# Recognition of peptide deformylase by a nanobody

The target is a bacterial peptide deformylase.

Target sequence: MFDLITYPNDILKQKTKDVKKVDKDIRKIVNEMKKIMKRNNGVGLAANQIGLDISIFIAESGNKILTFINPKILKFEGEKVLLEEGCLSLPNIWGKIKRYPKVEVEYLDLFGKKKKIKAQGFLAQIIQHEIDHLNGILFAEKAEKLYKIEEIDKQEALNK

Starting nanobody, numbered sequentially along the chain: EVQLVESGGGLVQTGDSLRLSCAASGSTDGIFVMAWFRQAPGKQRELVARVRVMQRPQYADFAKVRFTISRDTAKQTVYLQMSSLRPEDTAVYYCAVGPSSYDYWGQGTQVTVSS

Predicted structure:
Amino acid sequence: MFDLITYPNDILKQKTKDVKKVDKDIRKIVNEMKKIMKRNNGVGLAANQIGLDISIFIAESGNKILTFINPKILKFEGEKVLLEEGCLSLPNIWGKIKRYPKVEVEYLDLFGKKKKIKAQGFLAQIIQHEIDHLNGILFAEKAEKLYKIEEIDKQEALNK
Amino acid sequence: EVQLVESGGGLVQTGDSLRLSCAASGSTDGIFVMAWFRQAPGKQRELVARVRVMQRPQYADFAKVRFTISRDTAKQTVYLQMSSLRPEDTAVYYCAVGPSSYDYWGQGTQVTVSS
Repeated sequence: MFDLITYPNDILKQKTKDVKKVDKDIRKIVNEMKKIMKRNNGVGLAANQIGLDISIFIAESGNKILTFINPKILKFEGEKVLLEEGCLSLPNIWGKIKRYPKVEVEYLDLFGKKKKIKAQGFLAQIIQHEIDHLNGILFAEKAEKLYKIEEIDKQEALNK
Repeated sequence: EVQLVESGGGLVQTGDSLRLSCAASGSTDGIFVMAWFRQAPGKQRELVARVRVMQRPQYADFAKVRFTISRDTAKQTVYLQMSSLRPEDTAVYYCAVGPSSYDYWGQGTQVTVSS
């Protein structure tokens, strides 16, 4: 029974709380997050974007959706590059923001097991974006330039 | 002003693959949306695939299994990987991009798929 939350809403601006125990209820929430992300054509989603004050995000990587519980960036690598971002919770804007091309991230998986990965490219960008969400930071606060999205869609025979 | 140059078209056999490229050059505020369209002789131009900033690609029904749109931000290039080509895929393929809508269009590249 969760739905996407859009700005303004206080939960988007507050730091989330760590998950104490990864259990069946957490896995159920993650399944709901996956449905909401897909329904909204997103590539990443943080739990506070659906009204849950918990430190979980999900992200697409190839044909898979990765789950990051209590994530922490251990290391940023390379020089920041100017990238383009949008956000499901800010549906009418997009912008340019500097992100690191590589990050090392520590997190818990869906069984509570500690994991560490090195991410680069688009996944590294998504991870930084979603961890910002978990810290109550919207990309628009960090963007060097913001743009308004105009209506470009005519309803066409496109599948999601 | 942005200029788009498509490449990668050609004559191929049924079942073959092609990769179309669309290189963007010139002054740009950034690209919110990128798309490939196609137009077969005597038919209206139709959307093939579209991707918006930080969103999943969207595909026409005929394309969603066989085609993949992607972007190389460093090269300012948009790709359409086409697999399992069929004669009905024969068309001029156009790239369209823009900071808010489809503001810029390429001249098109011909794809011809023979039996």

All structures and binding effects described here are computed, not measured.

## Trial 1: G30Y

The swap G30Y is predicted to bind far worse than the parent, the best design so far. G30, in CDR1, only grazes target E84, W94 and K96. The variant cannot be placed reliably, perhaps because a large ring does not fit there.

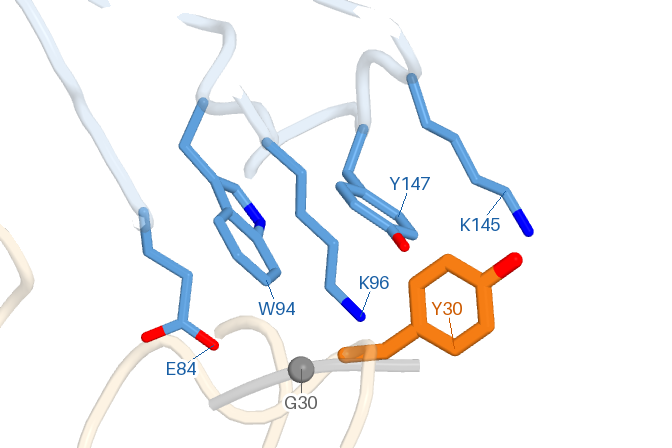
G30Y laid onto the parent's pose near target E84, W94 and K96, with the old residue gray, the new one orange and target residues blue. The close-ups each come from a single predicted structure, whose polar contacts are dashed; the text counts only contacts that most of the models share.

## Trial 2: M54G, R56F

With M54G and R56F in CDR2, predicted binding is greatly reduced. M54 lies against target V43, E85, I126 and H129, while R56 hydrogen-bonds to target N41 and forms a salt bridge with E60. Removing both a hydrophobic contact and a charge pair may explain why no dependable pose emerges.

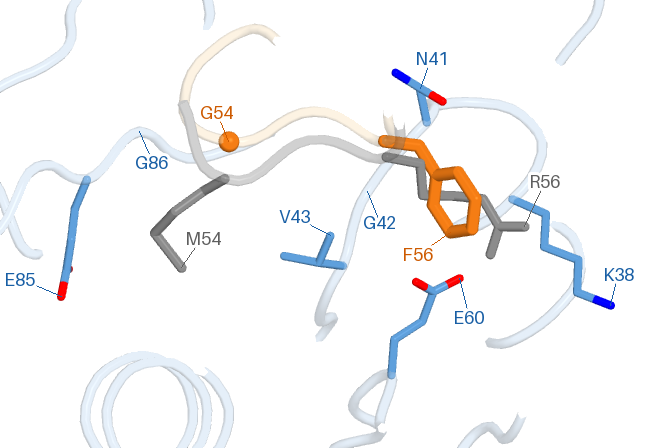
M54G and R56F laid onto the parent's pose near target N41, V43, E60 and E85.

## Trial 3: F32Y, P99R

F32Y with P99R is favored by the calculation and becomes the parent. In CDR1, Y32 keeps the phenylalanine's contacts with target W94 and I149. In CDR3, R99 gives up the proline's backbone hydrogen bond to W94 and only brushes target K148. Elsewhere, binder D29 trades a backbone hydrogen bond to target K96 for a salt bridge, and framework T73 reaches target E84. Neither swap can be credited alone.

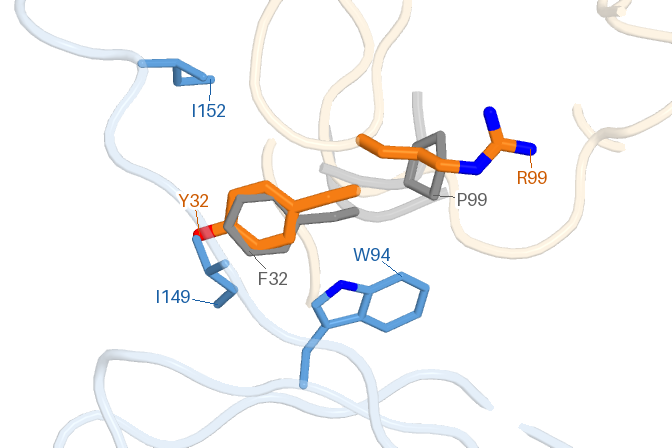
F32Y and P99R with target W94, I149 and I152.

## Trial 4: R52T, S101L

R52T and S101L together are predicted to bind much worse. In the parent, CDR2's R52 touches target I152 and pairs with D153 and E156, whereas CDR3's S101 hardly reaches I152. The variant's pose is uncertain, and the lost positive charge is a plausible cause.

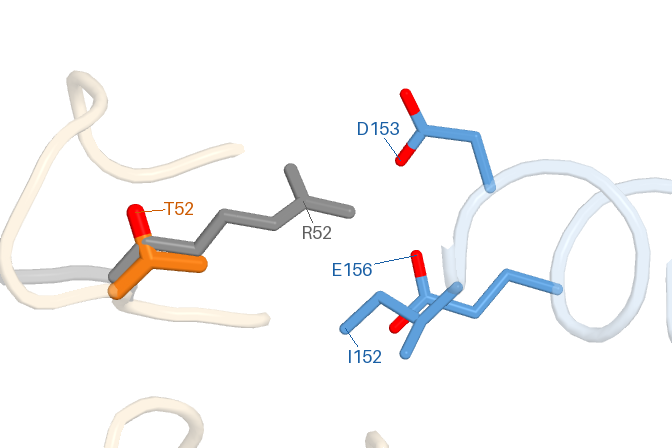
R52T laid onto the parent's pose beside target I152, D153 and E156.

## Trial 5: D29S, R52N

The calculation strongly disfavors D29S with R52N. D29, in CDR1, forms salt bridges with target K96 and K145 and hydrogen-bonds to Y147. Neutral side chains can replace neither its charge pairs nor those of R52, and no convincing pose is found.

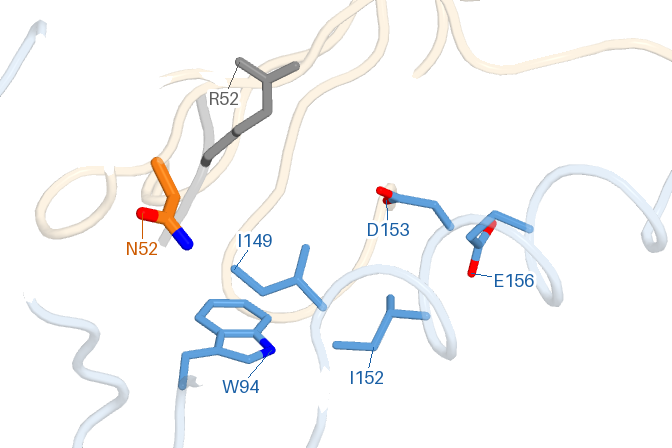
R52N near target I152, D153 and E156.

## Trial 6: R50H, R52S

For R50H with R52S, predicted binding is reduced. Both CDR2 arginines had formed salt bridges with target E156. H50 rests against target K154 instead, and S52 holds no lasting contact. A new hydrogen bond from binder Q58 to target N41 apparently does not compensate.

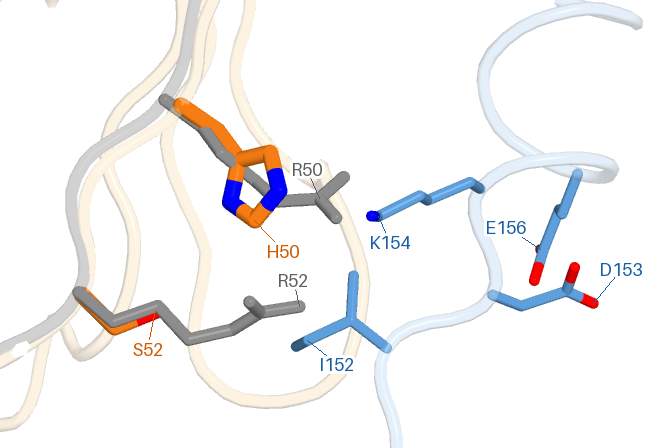
R50H and R52S with target D153, K154 and E156.

## Trial 7: Y32M, M54L, S101V, Y102K

Combining Y32M, M54L, S101V and Y102K gives a design predicted to bind far worse. The swaps remove the ring against target W94, put a branched side chain beside target F122, I126 and H129, and remove Y102's hydrogen bond to target E156. Without a reliable pose, their effects cannot be separated.

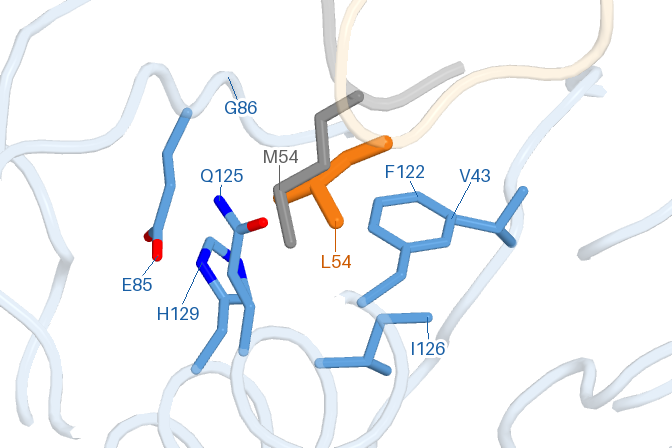
M54L among target V43, F122, I126 and H129.

## Trial 8: Y32W, V53N

Y32W with V53N is heavily disfavored by the calculation, which settles on no clear pose. Both parent residues touch target W94, and CDR2's V53 also meets E84 and E85. Tryptophan may be too bulky at 32, or asparagine too polar at 53.

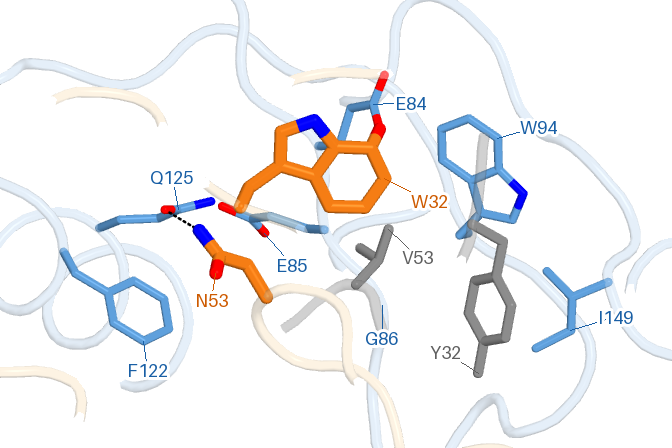
Y32W and V53N around target E84, E85, W94 and I149.

## Trial 9: M54W

M54W is predicted to bind better and is carried forward. Tryptophan keeps the methionine's contacts with target E85, G86, F122, I126 and H129, adds V43 and Q125, and hydrogen-bonds to the G86 backbone. Its broad ring probably fills this pocket more completely while offering an NH donor. The gain comes even though binder R52 loses its salt bridge to target D153 and Y102 its hydrogen bond to E156.

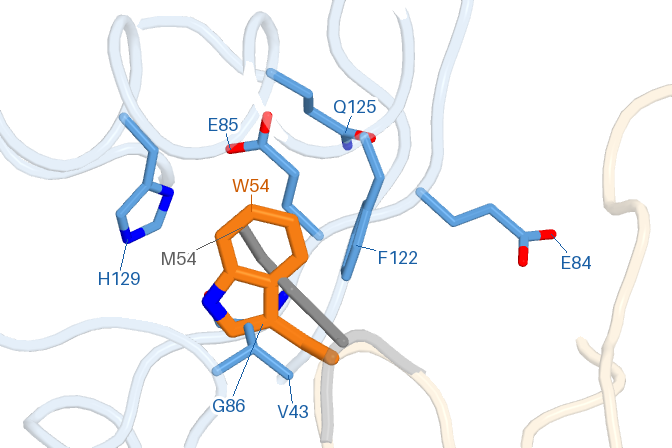
M54W with target V43, G86, F122, Q125 and H129.

## Trial 10: S100G, S101I

With S100G and S101I, predicted binding is improved, and both CDR3 swaps join the parent. S101 had no persistent contact, but I101 lies against target E151 and I152. Position 100 remains at the edge of the interface. The isoleucine may supply useful nonpolar surface and the glycine freedom to place it, though neither is tested alone.

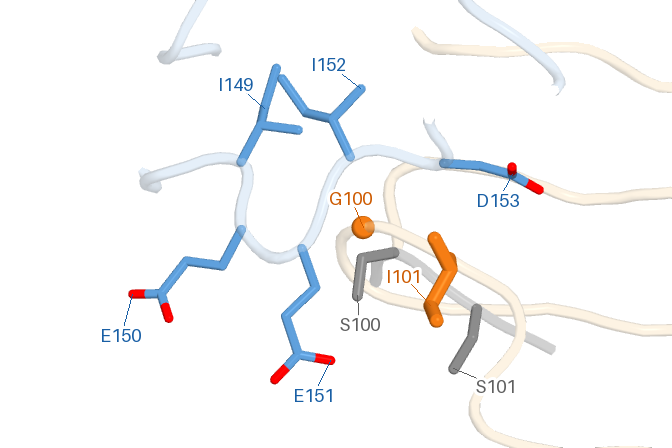
S100G and S101I beside target I149, E150, E151 and I152.

## Trial 11: Y32F, R52T

The pair Y32F and R52T is predicted to bind worse. F32 touches target W94 and I149 just as tyrosine does, and position 52 makes no stable contact before or after. The contacts do not explain this loss.

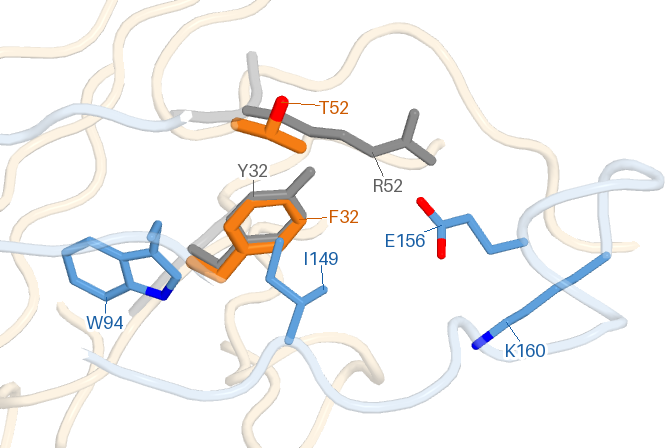
Y32F and R52T with target W94, I149 and E156.

## Trial 12: D29L, Y102R

D29L with Y102R sharply reduces predicted binding. The pose shifts, and L29 merely skims target K96, losing the aspartate's salt bridges to K96 and K145 and its hydrogen bond to Y147. Neither residue at 102 engages the target consistently, so the missing acid is the likelier cause.

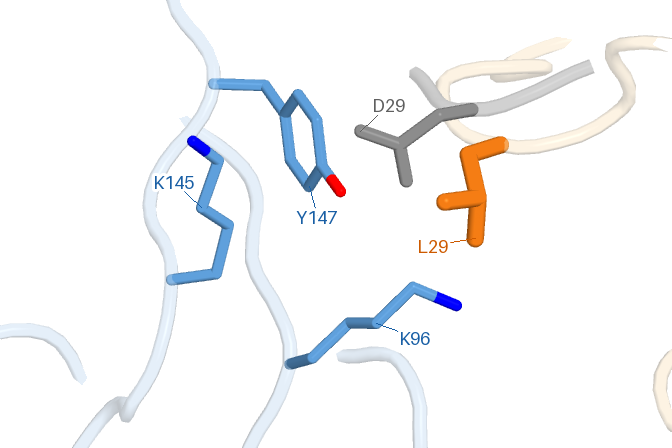
D29L near target K96, K145 and Y147.

## Trial 13: Y32D, W54H

Y32D and W54H together are strongly disfavored, and the modelled pose is unreliable. Aspartate puts a charge where a ring lay against the nonpolar target residues W94 and I149. Histidine is aromatic, but probably covers less of the pocket than W54.

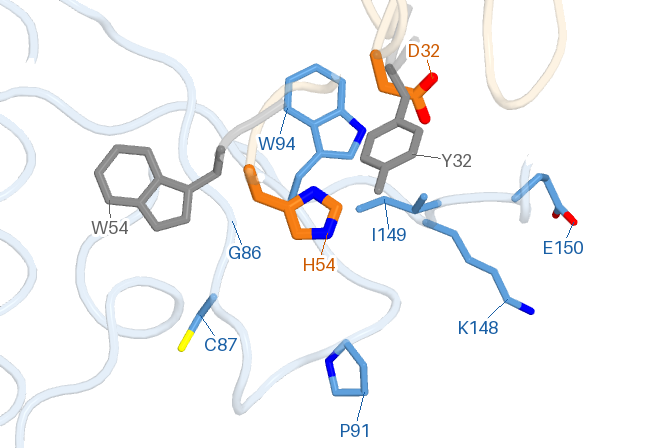
Y32D and W54H with target G86, W94 and I149.

## Trial 14: W54S, G100R

For W54S with G100R, predicted binding falls steeply. S54 still touches target E85 and hydrogen-bonds to the G86 backbone, but loses V43, F122, Q125, I126 and H129. R100 settles against target E150 and I152. The result suggests that the hydrogen bond is not enough without the ring's packing, although R100 may share the blame.

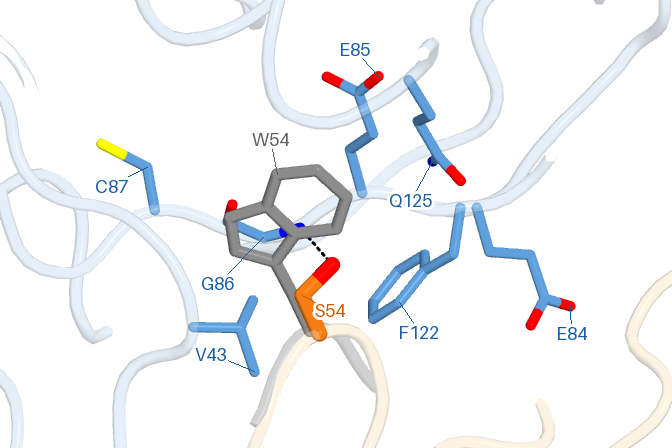
W54S with target V43, E85, G86, F122 and Q125.

## Trial 15: R52H, Y102N

R52H plus Y102N is disfavored by the calculation. Neither parent residue holds a steady contact, and of the new ones only N102 grazes the target, at K160. Binder Q58 loses touch with target N41, but the contacts offer little further explanation.

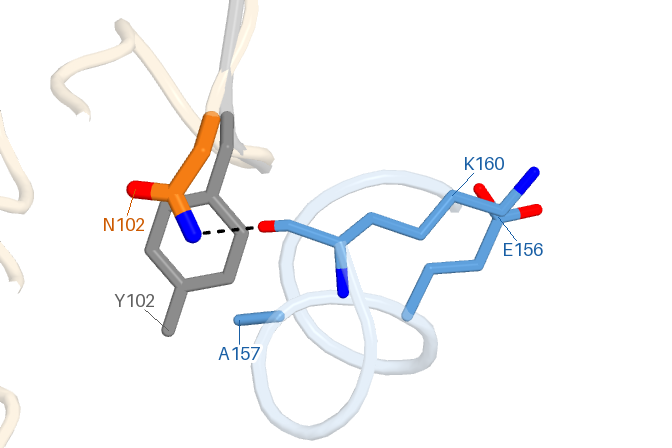
Y102N near target E156, A157 and K160.

## Trial 16: G30D, I31L, R56K, D103N

The combination G30D, I31L, R56K and D103N is predicted to bind better and becomes the parent. D30 rests against target Y147, which D29 releases along with K145. L31, like the isoleucine, only brushes target W94. K56 preserves the arginine's backbone hydrogen bonding to target N41 and its salt bridge to E60.

In CDR3, N103 hydrogen-bonds to target E150, where aspartate made no stable contact, and binder R99 gains a salt bridge to the same glutamate. Removing a negative charge may ease that approach, but no swap is isolated.

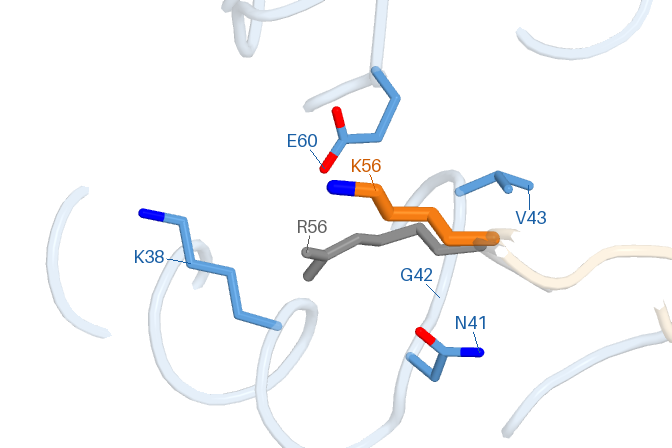
R56K beside target N41, G42 and E60.

## Trial 17: D29N, G100L, I101V, N103T

With D29N, G100L, I101V and N103T, the design is predicted to bind much worse and has no well-defined pose. N29 lacks the charge that pairs with target K96. The CDR3 swaps add bulk at 100, shorten the side chain against target E150, E151 and I152, and replace the amide bonded to E150. Any of these could contribute.

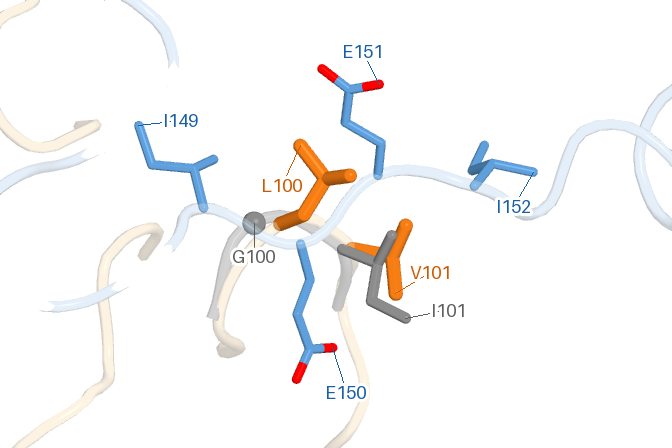
G100L and I101V laid onto the parent's pose along target I149 to I152.

## Trial 18: D29Y, D30T, L31V, Q58Y

D29Y, D30T, L31V and Q58Y together reduce predicted binding. The nanobody adopts a different pose, with T30 against target F122 instead of Y147. Y29 no longer holds target K96, Y58 leaves target N41, and V31 makes no lasting contact. Losing the CDR1 charge pair may help displace the binder.

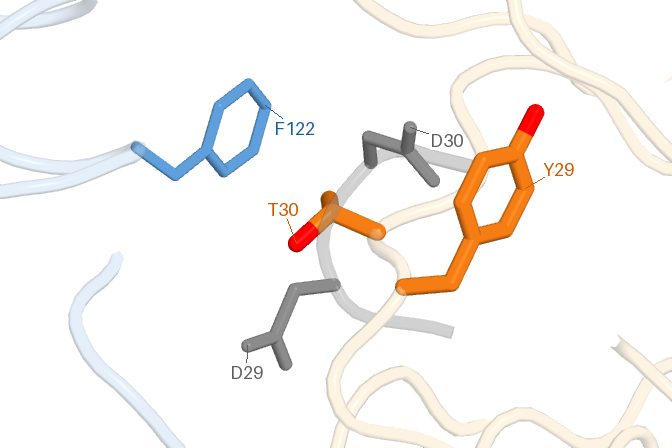
D29Y and D30T near target F122, with the old binder laid onto the new pose.

## What the target wants from a binder

The best design overall is that of trial 16, which is predicted to bind far better than the start and has a confidently modelled interface.

Final sequence: EVQLVESGGGLVQTGDSLRLSCAASGSTDDLYVMAWFRQAPGKQRELVARVRVWQKPQYADFAKVRFTISRDTAKQTVYLQMSSLRPEDTAVYYCAVGRGIYNYWGQGTQVTVSS

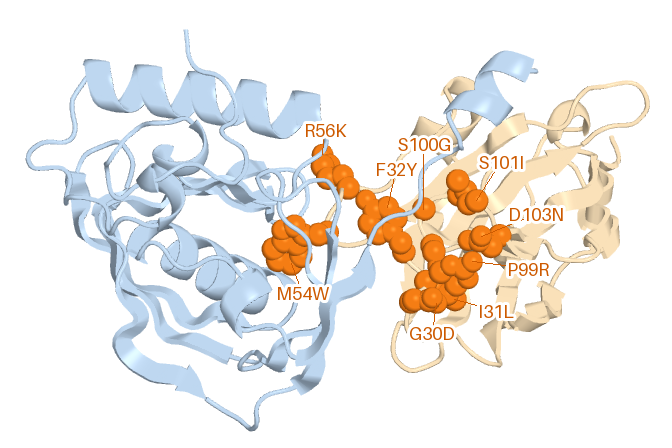
The final complex, with the target pale blue, the binder pale orange and side chains that differ from the start as orange spheres.

The predictions favor tryptophan at binder position 54, filling the pocket of target V43, F122, Q125, I126 and H129 and bonding to the G86 backbone. It is the only improvement traced to a single swap.

Around it, they favor tyrosine at 32 and valine at 53 against target W94, and complementary charges: binder D29 with target K96, binder K56 with target E60, and framework R71 with target E84. Along target E150 to I152, the preferred CDR3 combines a positive R99, a minimal G100, a hydrophobic I101 and a neutral, hydrogen-bonding N103.

The calculations argue against a bulky ring at 30, a smaller residue at 54 and loss of the acid at 29. Every variant replacing R52 is also disfavored, even once its contacts have faded. Apart from G30Y, these warnings rest on combined swaps and are correspondingly less certain.